The target is the antitoxin VbhA domain-containing protein from Zetaproteobacteria.

Target sequence: MSHSEKTTYANADQWRAAAMARSLTIPAEISEQRQQAAACHNIQEGVTDSDTLLDQQLYIRGKMELDEYQEYLLFKHGQAG

Starting binder: MSKKEKAERKFKKLKKAFKKKLKKNKLSKEFINEFALVLALFPHTFGDDGEKYIEAISEKDEDDLEKLAEDFADEIIKRLEEYKKKR

The predicted pose of the binder on its target:
Amino acid sequence: MSHSEKTTYANADQWRAAAMARSLTIPAEISEQRQQAAACHNIQEGVTDSDTLLDQQLYIRGKMELDEYQEYLLFKHGQAG
Amino acid sequence: MSKKEKAERKFKKLKKAFKKKLKKNKLSKEFINEFALVLALFPHTFGDDGEKYIEAISEKDEDDLEKLAEDFADEIIKRLEEYKKKR
Repeated sequence: MSHSEKTTYANADQWRAAAMARSLTIPAEISEQRQQAAACHNIQEGVTDSDTLLDQQLYIRGKMELDEYQEYLLFKHGQAG
Repeated sequence: MSKKEKAERKFKKLKKAFKKKLKKNKLSKEFINEFALVLALFPHTFGDDGEKYIEAISEKDEDDLEKLAEDFADEIIKRLEEYKKKR
């Protein structure tokens, strides 16, 4: 087990909150590109729920890298309740 | 047509095939849409590696894209089942 590891969360809400609290940032230009791509996707697919839109901000703002974002989504949707 | 425009069209086709596979496996709309976004965001990743990935995708034909989408979907399904067993 890693000494710097913070991989144990009780639920997806805690993981998301912890990630959003990170001081990590990415260049605004990159974040804007991600936001535009996500907006296009949301229009195409009819995504409007605030919970899903908040999840997207994890990656859009660079709070998670793509690998972590995928793990987060699997954890969130693998929970039975 | 630019390399980026070709890649965007192919990512749309990749996303469509990915969703079709997941719908066939009875996964929820919410799950499918969240993971389909991962595919849509790939062309907008950081750095030179993202640009090389865009070029590689732009050169794939329809059969290669469908195979890639199905392989990714199968991997996601497998990983989701593993998470459900933990819960």

All structures and effects described here were computed, and none was measured by experiment.

The first mutant, F46L, replaced a binder helix 2 phenylalanine that only grazed target P27, I30, R34 and E65. This variant was predicted to bind no differently from the starting design, which stayed the reference. The leucine made no lasting contact, suggesting that the ring had contributed little.

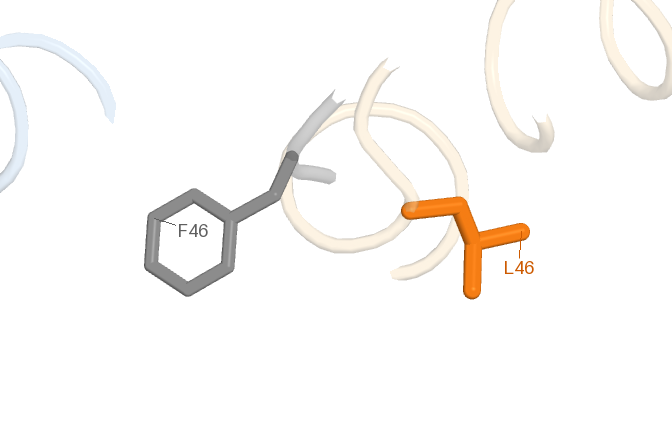
F46L with no target residue near enough to draw; in the close-ups, old side chains are gray, new ones orange and target residues blue. Here and below, any dashes link polar atoms that lie close in one sampled model; the description keeps to bonds found in a majority of the models.

F31Y added a hydroxyl to a helix 2 ring that rested against target L74 and H77. When it went into the binder, predicted affinity fell. The tyrosine kept H77 but traded L74 for L73. In helix 4, binder Y83 lost its hydrogen bond to target E71, and binder K84 left target G78. The polar hydroxyl may have fitted this largely nonpolar patch poorly, unsettling the neighboring helix.

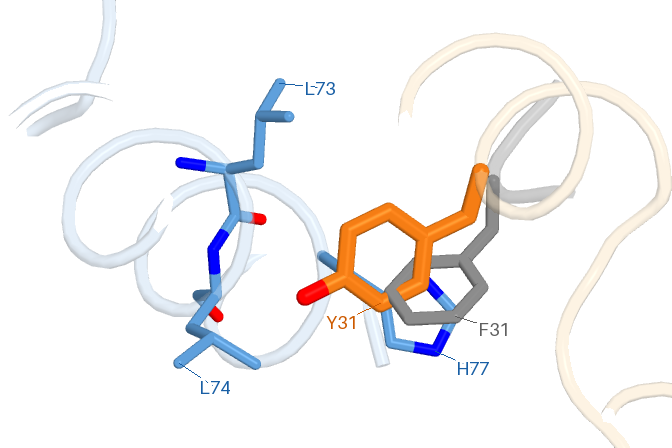
F31Y with target L73, L74 and H77.

F35M changed another helix 2 ring, which lay against target Q70, L73 and L74. The resulting complex was likely tighter, and this mutant became the reference. Methionine kept only L73, while binder L41 gained contact with target L66. A flexible hydrophobic chain may have let the helix settle better than the rigid ring had, even though it touched less of the target itself.

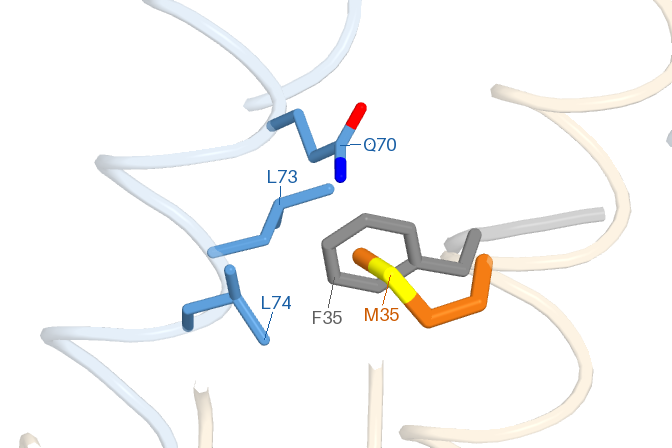
F35M with target Q70, L73 and L74.

F11L altered a helix 1 residue that had no persistent contact with the target. The variant was expected to bind as well as the reference, which stayed in place. Leucine also stayed clear of the target, so this hydrophobic swap apparently mattered little to the interface.

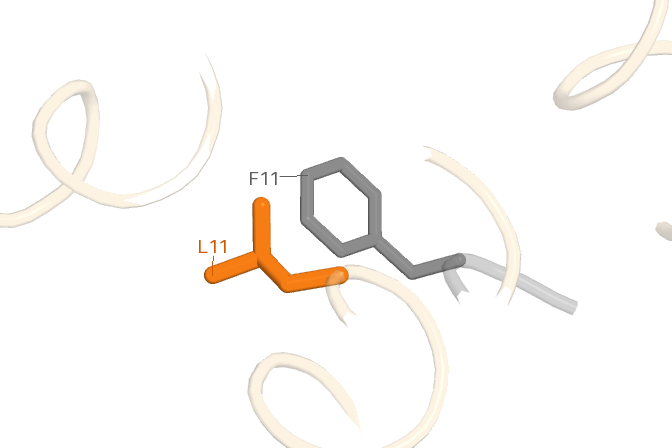
F11L, with no target residue close enough to show.

L80A shortened a helix 4 leucine that sat against target L74 and H77. With it in the binder, computed affinity dropped. Alanine only brushed L74, and binder K84 lost target G78. A methyl group was probably too small to fill the space, and a new backbone hydrogen bond between binder H44 and target R34 did not make up for it.

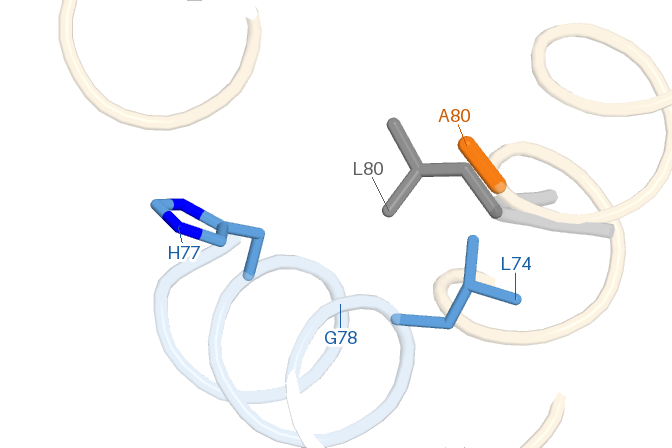
L80A with target L74, H77 and G78.

Next came F31E/N33K/G50F. Binder F31 had covered target L74 and H77, N33 had made a backbone hydrogen bond with target H41 and touched V47, and loop residue G50 had no regular contact. The complex was predicted to be far looser than the reference. The binder could not be placed reliably, leaving no new contacts to interpret. Putting a charge on a hydrophobic patch was a plausible cause, but the changes could not be separated.

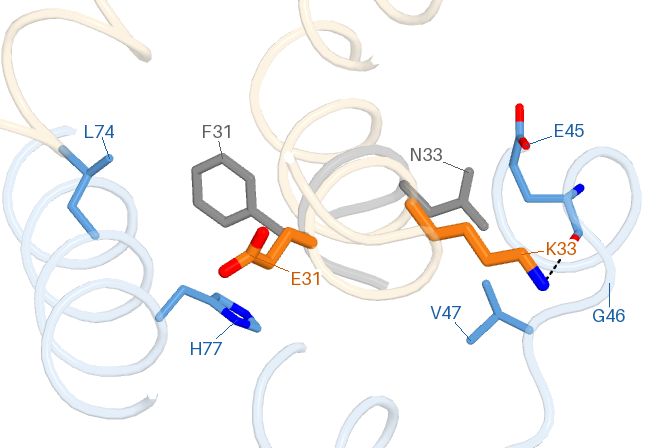
N33K and F31E with target E45, G46, V47, L74 and H77.

F31N/N33E/R87Y changed the same two helix 2 residues along with the binder's terminal arginine, which touched target Q79 and hydrogen-bonded to its backbone. This variant was a weaker binder in the prediction. N31 kept H77 but lost L74, E33 lost the hydrogen bond to H41, and Y87 merely skimmed Q79. Any of these could have hurt, though the loss of L74 echoed F31Y.

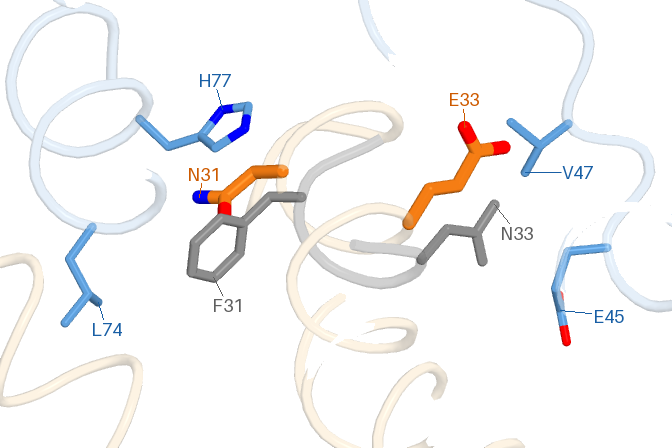
N33E and F31N with target E45, V47, L74 and H77.

In E30M/E34D/R87Y, the binder's R87 changed again, now with two helix 2 glutamates. E30 had lightly touched target D49 and T52. E34 had contacted T52 and L73 and hydrogen-bonded to H77, while lying near the like-charged D55. Predicted affinity held, and the reference was kept. M30 remained peripheral, D34 lost T52 but stayed near D55, and Y87 leaned on target F75 and Q79. The terminal arginine thus seemed dispensable.

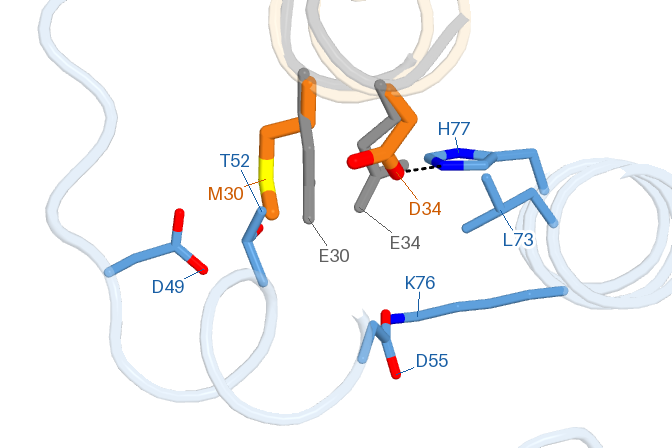
E34D and E30M with target D49, T52, D55, L73, K76 and H77.

L80Q put a polar side chain in place of the leucine against target L74 and H77. The complex was likely looser than with the reference. Glutamine made only glancing contact with L74, H77 and G78, and binder K84 again lost G78. Taken with L80A, this suggested that the position needed both bulk and hydrophobic character.

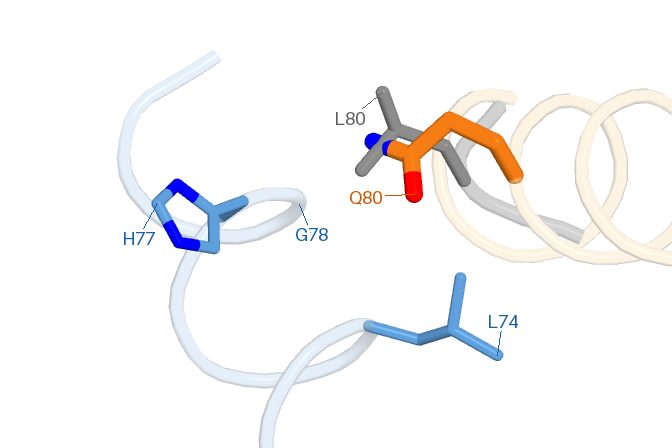
L80Q with target L74, H77 and G78.

E34D/D49N/K85A shortened the binder glutamate beside target T52, D55, L73 and H77, and changed a loop residue and a helix 4 residue that had no sustained target contact. This variant was predicted to be a stronger binder and became the reference. D34 kept L73 and the hydrogen bond to H77 but no longer lay near D55, and binder H44 picked up target A37. N49 and A85 stayed off the interface. Reduced repulsion may have helped, but E34D had brought no gain in different company, so no single change could take the credit.

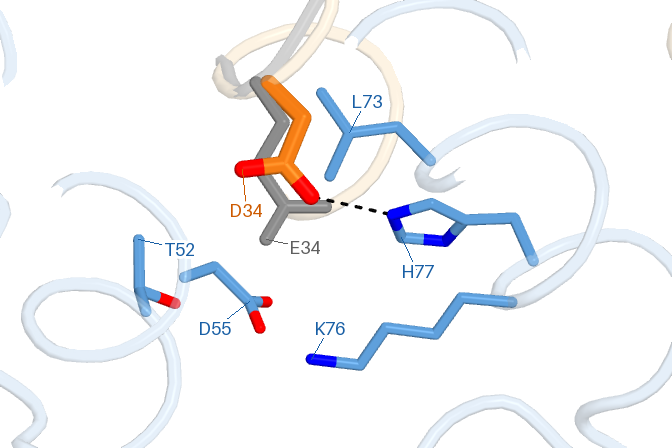
E34D with target T52, D55, L73, K76 and H77.

G50F, now alone, placed a large ring at a loop position that did not engage the target. Modelled affinity held steady, and the change was not kept. The phenylalanine found no partner, and binder H44 lost target A37. This tolerance pointed to F31E or N33K as the likelier source of the earlier large drop.

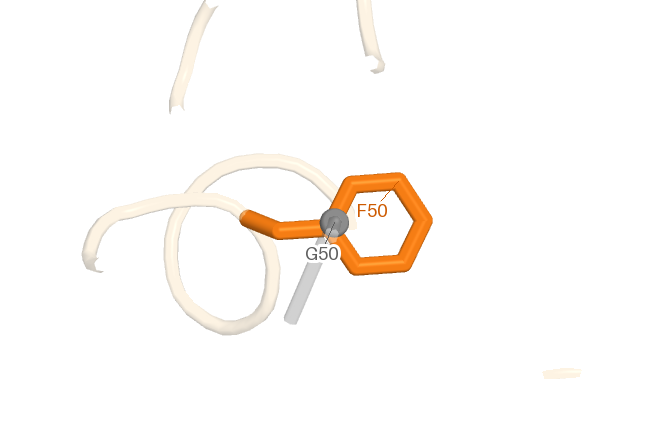
G50F, with no target residue within drawing range.

E30S/T45E/Y83E spanned binder helices 2 and 4. E30 had grazed target H77, T45 had rested on L66, and Y83 had hydrogen-bonded to E71 while lying against L74 and F75. The complex was likely no different from the reference, which remained. S30 stayed marginal. E45 of the binder kept L66 and hydrogen-bonded to target Y59, but approached the acidic E65. E83 lost the hydrogen bond yet kept L74 and F75. Gains and losses may have cancelled, or each may have been small.

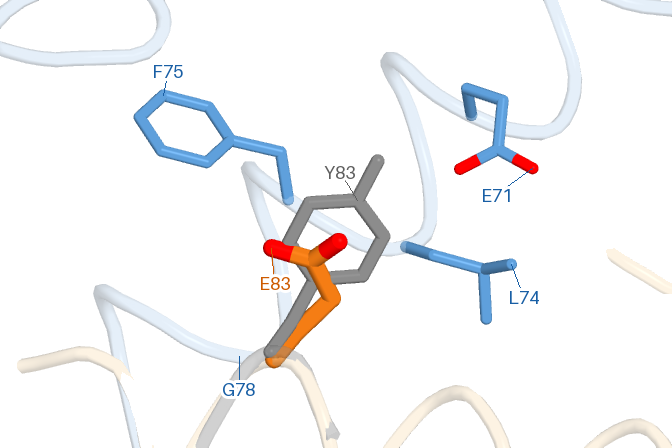
Y83E with target E71, L74, F75 and G78.

T45E by itself replaced the helix 2 threonine that touched target L66. The variant's predicted binding matched the reference, and it was set aside. The glutamate again kept L66 and hydrogen-bonded to target Y59, while binder V38 lost L66. That loss and repulsion from target E65 may have offset the new bond.

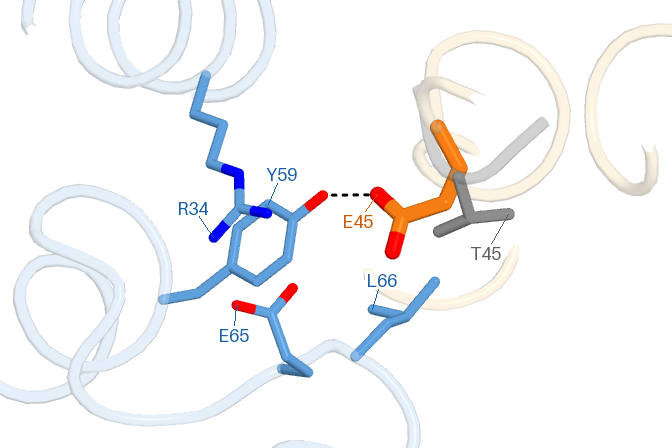
T45E with target R34, Y59, E65 and L66.

K19Y/Y83L/K84Q changed a helix 1 lysine that formed a salt bridge with target E45, the tyrosine against target E71, L74 and F75, and the lysine beside target G78. When these went into the binder, expected affinity fell. Y19 hydrogen-bonded to E45 but offered no positive charge, L83 retained only L74, and Q84 still reached G78. Losing the salt bridge or the F75 contact could have explained the decline, but neither was tested alone.

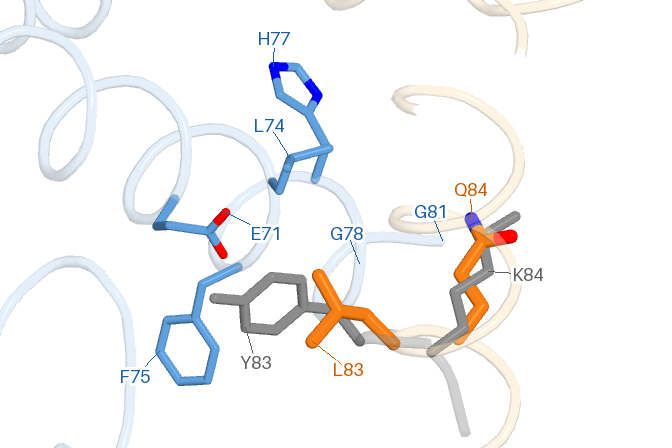
Y83L and K84Q with target E71, L74, F75, H77, G78 and G81.

Y83E alone removed the tyrosine that hydrogen-bonded to target E71 and lay across L74 and F75. The modelled complex was about as tight as the reference, which was retained. Glutamate kept L74 and F75, presumably through the nonpolar part of its side chain, while bringing a like charge near E71. The hydrogen bond therefore appeared to be optional.

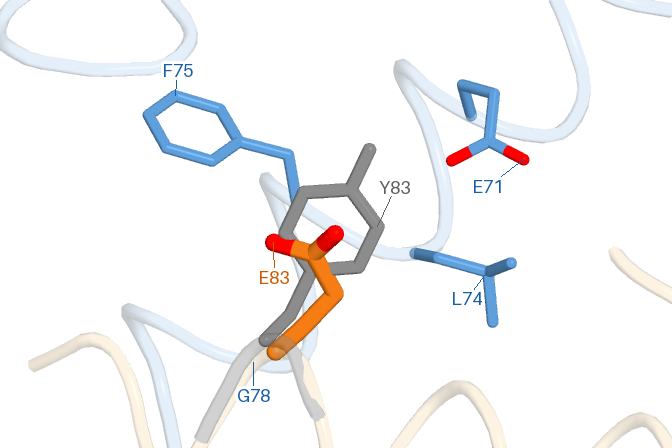
Y83E as a single change, with target E71, L74, F75 and G78.

K15E/L37M/L41E altered binder helices 1 and 2. K15 had hydrogen-bonded to target Q44 and formed a salt bridge with E45, L37 had touched H41 and Q56, and L41 had touched Y59 and L66. With these changes, predicted affinity held and the reference stood. E15 lost both bonds and sat near the like-charged target E45. M37 added target A38, and E41 kept its neighbors while hydrogen-bonding to Y59. The helix 2 gains may have masked a cost at position 15.

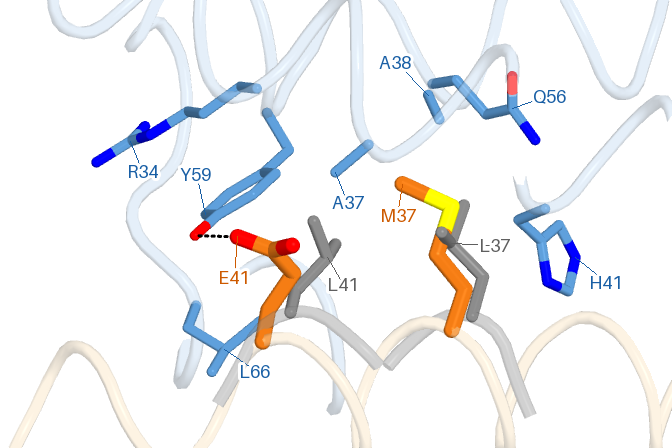
L37M and L41E with target R34, A37, A38, H41, Q56, Y59 and L66.

The best design overall carried E34D/F35M/D49N/K85A. It was predicted to bind far better than the starting design, with a confidently modelled interface.

Final binder: MSKKEKAERKFKKLKKAFKKKLKKNKLSKEFINDMALVLALFPHTFGDNGEKYIEAISEKDEDDLEKLAEDFADEIIKRLEEYKAKR

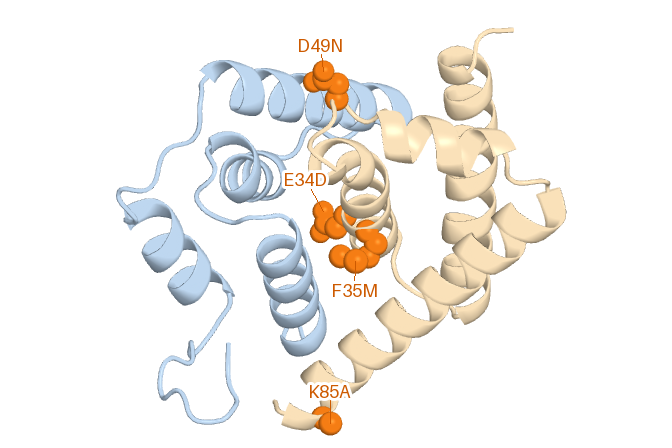
The final complex, with the target pale blue, the binder pale orange and side chains that differ from the start as orange spheres.

The predictions favored a binder that covered the target's L73, L74 and H77 with well-fitting hydrophobic side chains from helices 2 and 4. That meant phenylalanine at binder position 31, leucine at 80, and methionine in preference to phenylalanine at 35. The substitutions to avoid were small or polar residues at 80 and, most likely, polar or charged ones at 31. Position 34 kept its hydrogen bond to target H77 with either acid, and the best design paired the shorter aspartate with N49 and A85.

Further along helix 2, binder L37, V38, L41, F42 and T45 covered the target surface formed by H41, Q56, Y59, L66, Y69 and Q70, although V38 and F42 were never varied. At the edges, the best design kept binder N33's backbone hydrogen bond with target H41, K15 and K19 paired with target E45, and R79 paired with target E71. Position 83 accepted tyrosine or glutamate, both of which reached target L74 and F75. New hydrogen bonds to target Y59 brought no net predicted gain, and binder positions 11, 30, 46, 50 and 87 appeared to tolerate the changes tried.